# Side-chain swaps in a nanobody against a DUF6916 protein

The target is a DUF6916 domain-containing protein from an Acidobacteriota bacterium.

Target sequence: MLDQLTIETFEPLVGTTFWLHTQDETGRRKIQLRLERAAKVMESEAAHLPRNPFSLYFLGPGSIYLEQKIYHLTQEDAFPEGLDIFLVPISKEANGYQYEAVFV

Starting nanobody, numbered sequentially along the chain: QVQLVETGGGLVQPGGSLKLSCAASGSISGIIRMGWYRQAPGKQRELVATMRGDGPFYSEDSVKGRFTISRDNAKNTVYLQMNSLKPEDTAVYYCNAVIYDGPLTDYWGQGTQVTVSS

In silico complex, binder last:
């Protein structure tokens, strides 16, 4: 599934909300992430990978730190059932934490 | 099977410097990302610095300007140059690698102690 997605799948979704789904003691929880950018990975980094890799960059709330992990994310229009995406925190900014997801 | 081995930790005085190294070995198909985390006593493990390929890197605000991450991709090795060390940098430092081998899998080293004390 994930290996069939391309950057063109996500480019129209830049600026939209993805929901990260998790669970705590009181039930299901959703954390809002905004897709900020989609970018191709440089060819020098792609030599050992099976497709044209790309990265997605998400902005999440500054009150919640998401450790490096696979998370379930949904997007209302394109991915209502969700995707399991490996997120890595890459920046803390004034507006929240930034994360990268590399698609290979 | 992938193994990560950290070296370079130790005891250093405030204001001093250390350089950590972490080499990945084993059955490696492709390393997507390497980075450094640290865990001080009684605290959660936190990201210190991370980078993908030879691209731009992120480092935590408290270490910016003092710590520099770099990679030698031919050797599957990541480095952390730590300058102007402070007592609050005392922690166990862990190497992490995210590797593509079908799925993406992350691997962790066993950690190296850094102690900054007079």
């Amino acid at each position: 599934m994930l290996d069939q997605l391309t950057i063109e799948t996500f480019e129209p979704l830049v600026g939209t909300t993805f929901w990260l789904h998790t669970q705590d003691e009181t039930g299901r929880r959703k954390i809002q992430l905004r897709l900020e950018r989609a970018a191709k990975v440089m060819e020098s980094e792609a030599a050992h990978l099976p497709r044209n890799p790309f990265s997605l960059y998400f902005l999440g709330p500054g009150s919640i730190y998401l450790e490096q992990k696979i998370y379930h994310l949904t997007q209302e229009d394109a991915f209502p059932e969700g995707l399991d995406i490996f997120l890595v925190p890459i920046s803390k900014e004034a507006n929240g934490y930034q994360y990268e997801a590399v698609f290979v | 099977q992938v193994q990560l081995v950290e070296t370079g930790g130790g005891l250093v005085q405030p204001g001093g410097s250390l350089k950590l190294s972490c080499a990945a070995s084993g059955s490696i198909s492709g390393i997507i990302r390497m980075g450094w985390y640290r865990q001080a006593p009684g605290k959660q493990r936190e990201l210190v610095a991370t980078m993908r390929g030879d691209g731009p890197f992120y480092s935590e605000d408290s270490v910016k300007g003092r710590f520099t991450i770099s990679r030698d991709n031919a050797k599957n090795t990541v480095y952390l140059q730590m300058n102007s060390l402070k007592p609050e940098d005392t922690a166990v430092y862990y190497c992490n690698a995210v590797i593509y081998d079908g799925p993406l899998t992350d691997y962790w080293g066993q950690g190296t102690q850094v102690t900054v004390s007079s």

All structures and binding effects described here are computed, and none has been measured.

## Arg33Tyr and Asp106Pro

In the starting nanobody, Arg33 of CDR1 lies against target Val88 and forms a salt bridge with target Glu100, while Asp106 of CDR3 rests on target Phe86. Swapping them for tyrosine and proline makes predicted binding much stronger, and this variant becomes the running best.

Tyr33 keeps the Val88 contact, adds target Val102 and hydrogen-bonds to Glu100. Pro106 stays on Phe86. Both swaps remove a charge beside hydrophobic surface, which probably helps, although their contributions are not separated here.

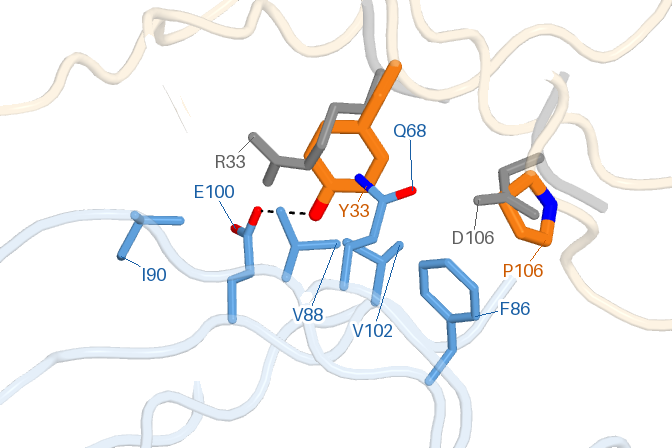
Arg33Tyr and Asp106Pro near target Phe86, Val88, Glu100 and Val102, with old side chains gray, new ones orange and target residues blue. In every panel, a dashed line is a polar contact in that particular model; the text follows the consensus of the predictions, so the two can differ.

## Gly55Ile, Val98Thr and Tyr100Phe

Binder Gly55 in CDR2 only grazes target Glu45. In CDR3, Val98 contacts target Phe86, and Tyr100 contacts target Pro50 and Val104. With all three swapped, the nanobody is more likely to bind, by the model, and the swaps are carried forward.

Thr98 retains Phe86 and adds a hydrogen bond to target Gln68. Phe100 keeps Val104, and Ile55 makes no lasting contact. Elsewhere, binder Phe57 replaces Tyr58 against target Ile90, Ser59 forms a backbone hydrogen bond with target Lys92, and Pro106 reaches Gln68. The added hydrogen bonds may explain the gain, but no single swap can be credited.

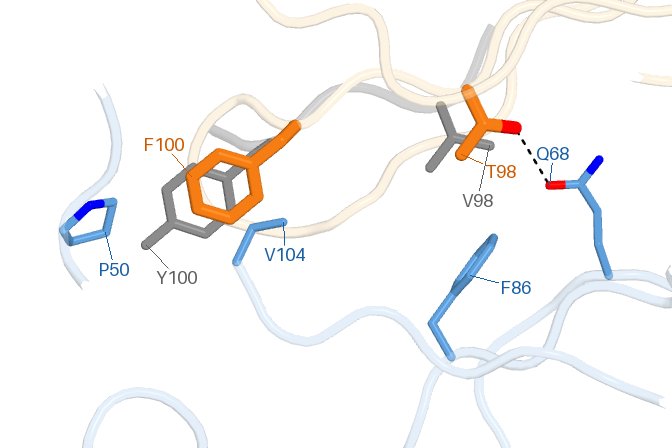
Val98Thr and Tyr100Phe with target Pro50, Gln68, Phe86 and Val104.

## Tyr33Ile and Thr98Val

Binder Tyr33 spans target Val88, Val102 and Glu100, and Thr98 bridges target Gln68 and Phe86. Predicted binding is much weaker with isoleucine and valine in their places.

The model cannot place this variant reliably. Both swaps remove a hydrogen-bonding hydroxyl, but valine was tolerated at 98 earlier, so suspicion falls mainly on the loss of Tyr33.

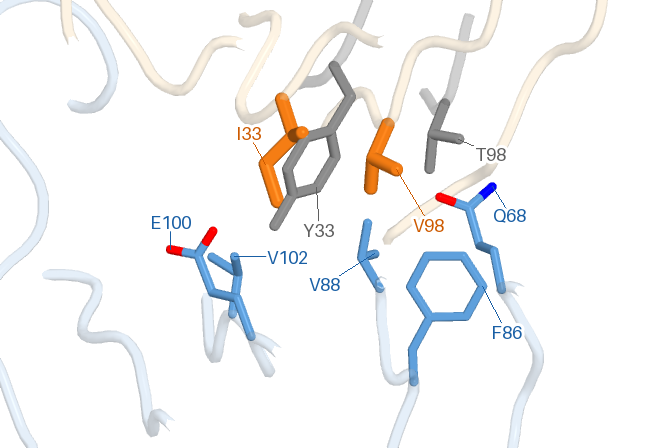
Tyr33Ile and Thr98Val with target Gln68, Phe86, Val88, Glu100 and Val102.

## Arg52Met, Asn96His and Pro106Leu

Arg52 in the binder's CDR2 touches target Val41, hydrogen-bonds to target Tyr57 and forms a salt bridge with Glu100. Binder Asn96 and Pro106 both meet target Gln68, the first through a hydrogen bond, and Pro106 also touches Phe86. The triple variant is far less likely to bind, by the model.

No dependable pose emerges. Methionine cannot form the salt bridge, and the larger histidine and leucine may crowd Gln68, so any of the three could be responsible.

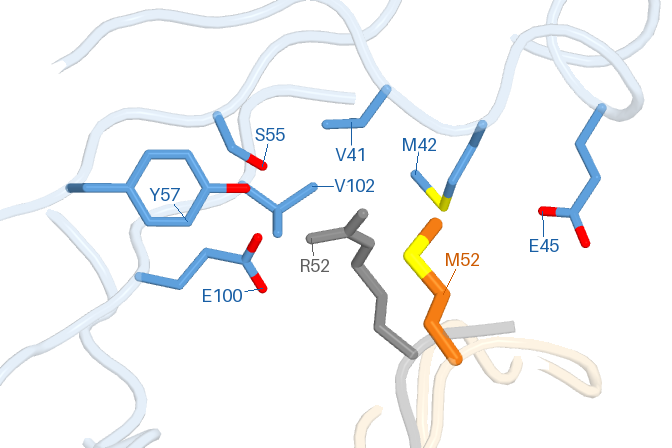
Arg52Met, laid onto the earlier design's pose, near target Val41, Tyr57 and Glu100.

## Pro106Asp

Binder Pro106, which sits against target Gln68 and Phe86, reverts to the starting aspartate. This one swap leaves predicted binding much weaker.

The variant's position on the target becomes uncertain. A carboxylate is probably a poorer neighbor for Phe86 than proline's nonpolar ring, and proline may also steady the CDR3 backbone.

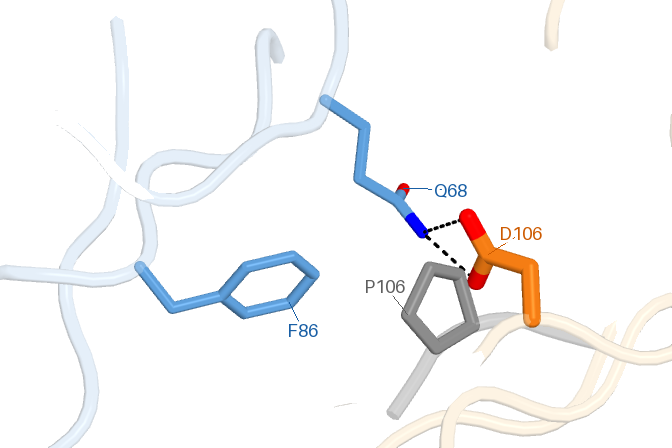
Pro106Asp beside target Gln68 and Phe86.

## Phe100Gly

Binder Phe100 rests on target Val104, and glycine removes its side chain altogether. Predicted binding is essentially unchanged, and the running best keeps phenylalanine.

Gly100 has no persistent target contact. The ring therefore appears to contribute little, despite touching the target.

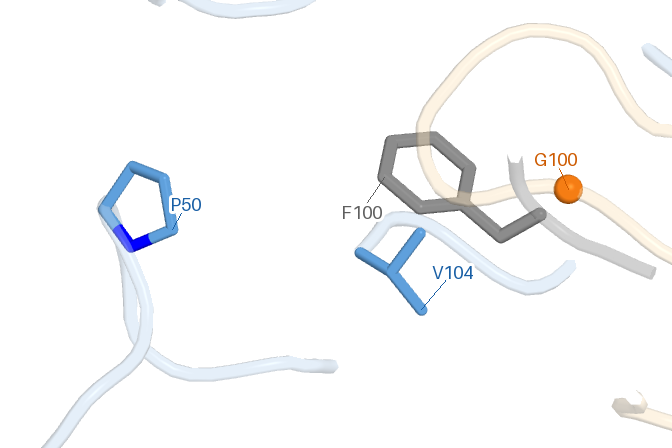
Phe100Gly near target Pro50 and Val104.

## Tyr33Lys, Ser59Ala and Phe100Tyr

These swaps replace binder Tyr33 over target Val88, Val102 and Glu100, Ser59 with its backbone bond to target Lys92, and Phe100 against target Val104. By the model, the resulting nanobody is much less likely to bind.

Its pose is unresolved. Alanine can still make backbone bonds, and tyrosine was tolerated at 100 before. Lys33 is thus the likeliest cause, since it could pair with Glu100 but offers the valines no ring.

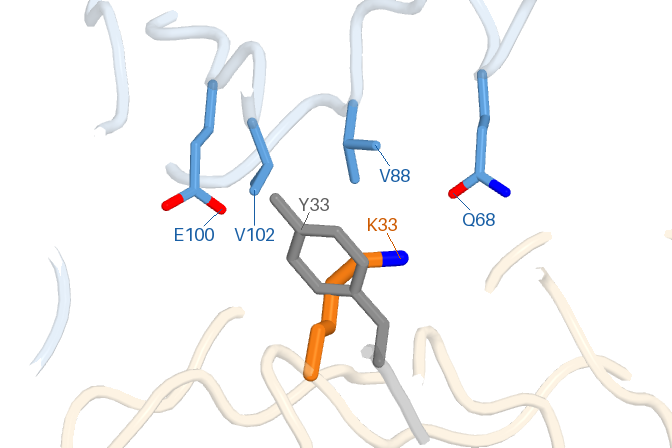
Tyr33Lys near target Val88, Glu100 and Val102.

## Tyr33Met, Thr98Ile and Pro106Asp

Binder Tyr33 covers the target's Val88, Val102 and Glu100, while Thr98 and Pro106 share target Gln68 and Phe86. Replacing all three gives much weaker predicted binding.

The model settles on no trustworthy complex. Pro106Asp alone already causes a large loss, so this variant says little about the other two swaps.

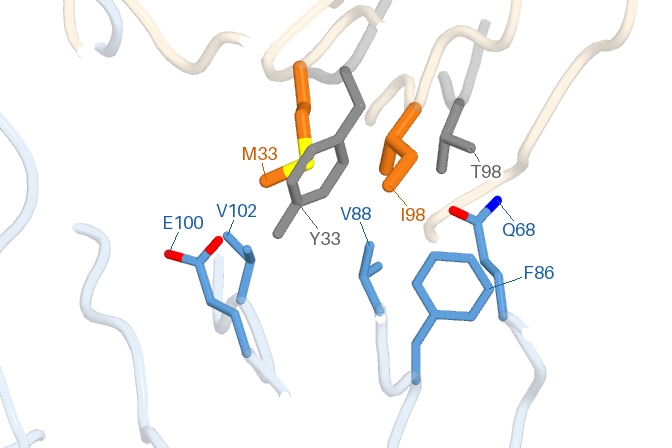
Thr98Ile and Tyr33Met with target Gln68, Phe86, Val88, Glu100 and Val102.

## Arg52Asn

Binder Arg52, which reaches target Val41, Tyr57 and Glu100, becomes the shorter, neutral asparagine. Predicted binding is weaker.

Asn52 still hydrogen-bonds to Glu100 but loses the salt bridge and the other two contacts. The site seems to reward both length and positive charge.

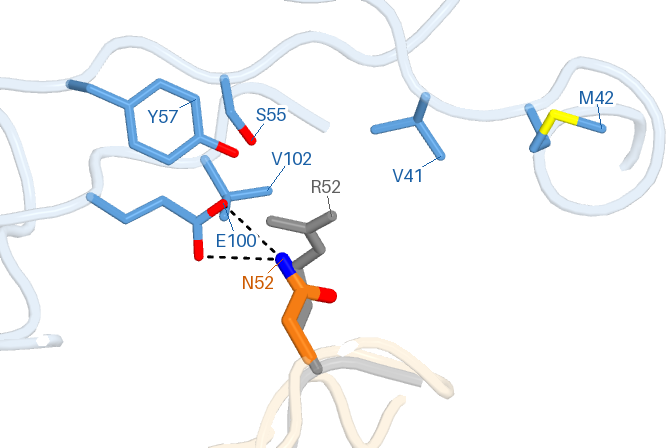
Arg52Asn near target Val41, Tyr57 and Glu100.

## Tyr58Ile

Tyr58 in the binder's CDR2 only brushes target Ile90 and Ser91. With isoleucine there, the variant is more likely to bind, by the model, and it becomes the running best.

Ile58 touches the same two residues just as lightly, so contacts do not explain the gain. One possibility is that a β-branched residue favors the extended backbone next to Ser59.

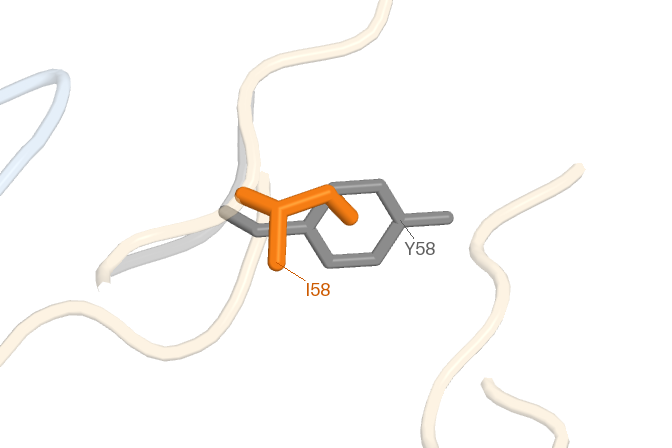
Tyr58Ile, with no target residue close enough to be drawn.

## Tyr33His, Ser59Pro and Phe100Leu

In the running best, Tyr33 meets target Val88, Val102 and Glu100, Ser59 bonds to the backbone of target Lys92, and Phe100 touches target Pro50 and Val104. Together, the three swaps make predicted binding far weaker.

The nanobody shifts on the target. His33 keeps Val88 and the Glu100 hydrogen bond but misses Val102, and Leu100 moves to target Pro53. Pro59, which has no backbone NH, loses the Lys92 bond, and binder Tyr37 loses its bond to target Gln68. The changes at 33 and 59 are both plausible causes.

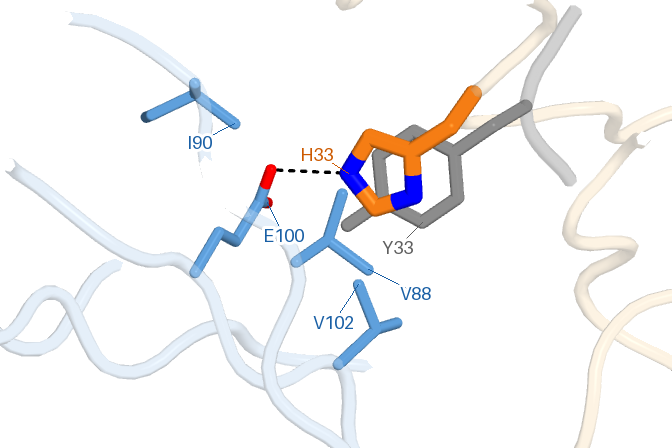
Tyr33His near target Val88, Glu100 and Val102.

## Tyr33Arg, Ile58Tyr and Phe100Tyr

Three binder positions return to their starting residues: Tyr33 on target Val88, Val102 and Glu100, Ile58 at the edge of Ile90 and Ser91, and Phe100 on Pro50 and Val104. The model rates this variant far less likely to bind.

Arg33 regains the Glu100 salt bridge but gives up Val102, and Tyr100 adds target Leu49. Binder Thr98 and Pro106 both lose Gln68. The salt bridge apparently cannot offset these losses, and undoing the favorable swap at 58 probably adds to the drop.

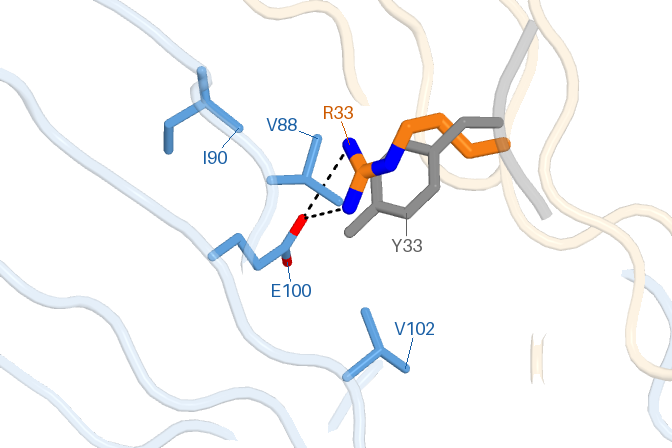
Tyr33Arg near target Val88, Glu100 and Val102.

## Tyr33Phe, Phe100Tyr and Pro106Thr

Binder Tyr33 loses the hydroxyl that bonds to target Glu100, Phe100 gains one beside target Pro50 and Val104, and threonine replaces Pro106 at target Gln68 and Phe86. Predicted binding is much weaker.

Phe33 touches Val88, Val102 and Glu100 but cannot make the hydrogen bond. Thr106 hydrogen-bonds to Gln68 but leaves Phe86. Tyr100 keeps the existing contacts, so the cause more likely lies at 33, 106 or both.

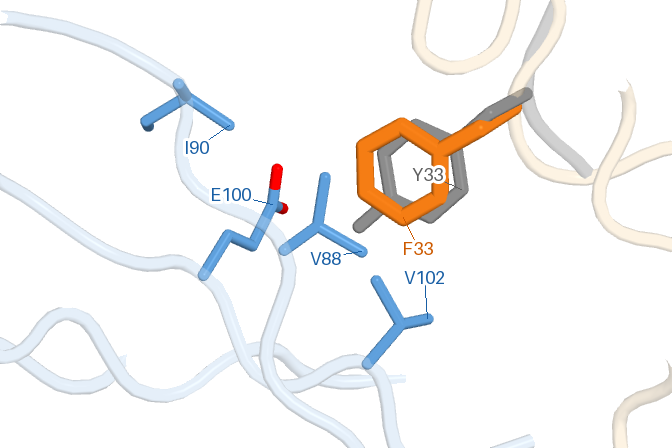
Tyr33Phe near target Val88, Glu100 and Val102.

## Tyr33Met and Pro56Ser

Methionine replaces binder Tyr33 at target Val88, Val102 and Glu100, and serine replaces Pro56, a CDR2 residue with no consistent target contact. The pair leaves the nanobody much less likely to bind, by the model.

No reliable placement is found. Methionine lacks both ring and hydroxyl, which is the simplest explanation, although Ser56 could also loosen CDR2.

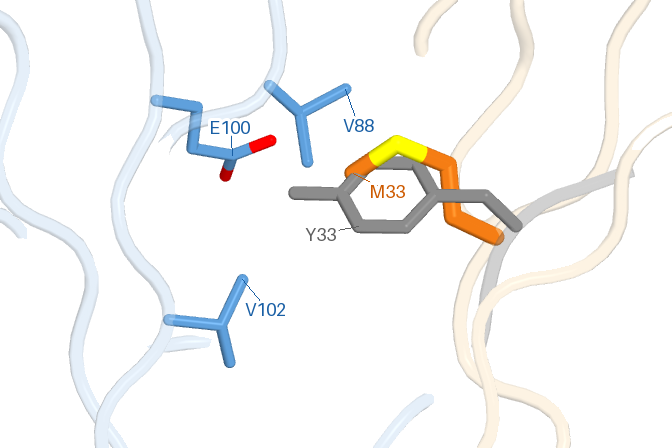
Tyr33Met near target Val88, Glu100 and Val102.

## Phe57Pro

Binder Phe57 in CDR2 lies against target Ile90. Swapping it for proline results in far weaker predicted binding.

Pro57 makes no sustained contact, and Ile58 moves onto Ile90 and Ser91. The Ser59 bond to target Lys92 disappears, as do the contacts of binder Arg52 with target Val41 and binder Ile32 with target Met42. Proline probably distorts the local backbone as well as removing a hydrophobic contact.

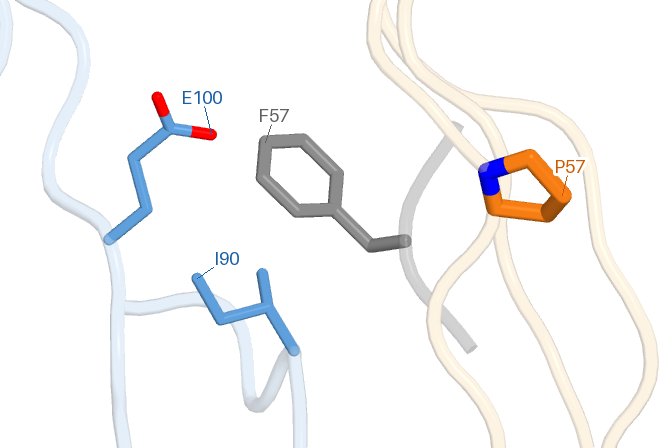
Phe57Pro near target Ile90 and Glu100.

## Leu104Met and Pro106Phe

Binder Leu104 and Pro106 both contact target Phe86, and Pro106 also touches target Gln68. With methionine and phenylalanine in these places, predicted binding is much weaker.

Both new residues still reach Phe86, but Phe106 loses Gln68. Hydrophobicity alone seems insufficient at 106, where proline's compact, rigid shape may matter. A cost from Met104 cannot be excluded.

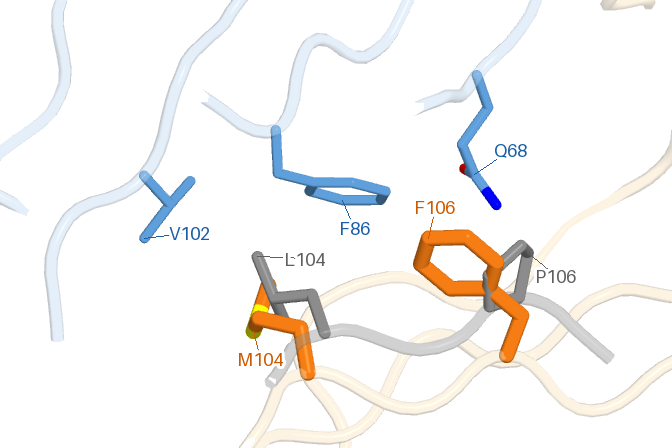
Pro106Phe and Leu104Met with target Gln68, Phe86 and Val102.

## Final design

The best design overall is the Tyr58Ile variant, which carries Arg33Tyr, Gly55Ile, Tyr58Ile, Val98Thr, Tyr100Phe and Asp106Pro. Its predicted binding is much stronger than that of the starting nanobody, and its interface is modelled with confidence.

Final sequence: QVQLVETGGGLVQPGGSLKLSCAASGSISGIIYMGWYRQAPGKQRELVATMRGDIPFISEDSVKGRFTISRDNAKNTVYLQMNSLKPEDTAVYYCNATIFDGPLTPYWGQGTQVTVSS

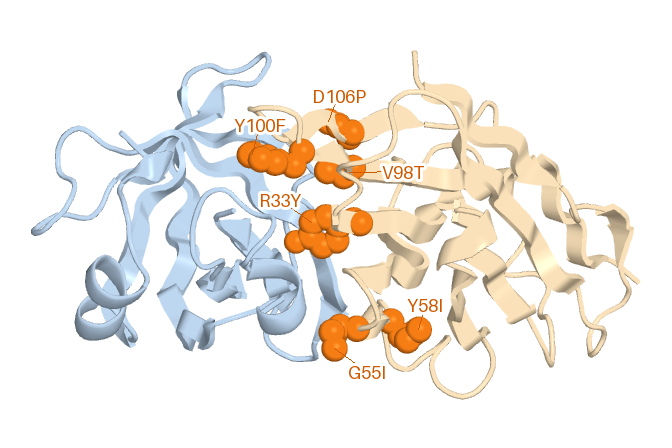
The whole final complex, with the target pale blue, the binder pale orange and side chains that differ from the start as orange spheres.

## What the predictions favor

At target Val88, Val102 and Glu100, the predictions favor tyrosine at binder position 33, combining a ring for the valines with a hydroxyl for the glutamate. Every variant that replaces it fares far worse, though always alongside other swaps. Glu100 is also best served by a long, positive arginine at 52.

Around target Phe86 and Gln68, the favored arrangement is proline at binder 106, hydrophobic Leu104, and hydrogen bonds from Tyr37, Asn96 and Thr98. Of these, only the proline is tested alone. Along target Ile90 to Lys92, the predictions favor Phe57, Ile58 and a backbone at 59 that is free to hydrogen-bond. The side chain at binder 100 appears dispensable.

The swaps to avoid are aspartate at 106, a short neutral residue at 52 and proline at 57. On less direct evidence, so are proline at 59, bulky residues at 106 and any departure from tyrosine at 33.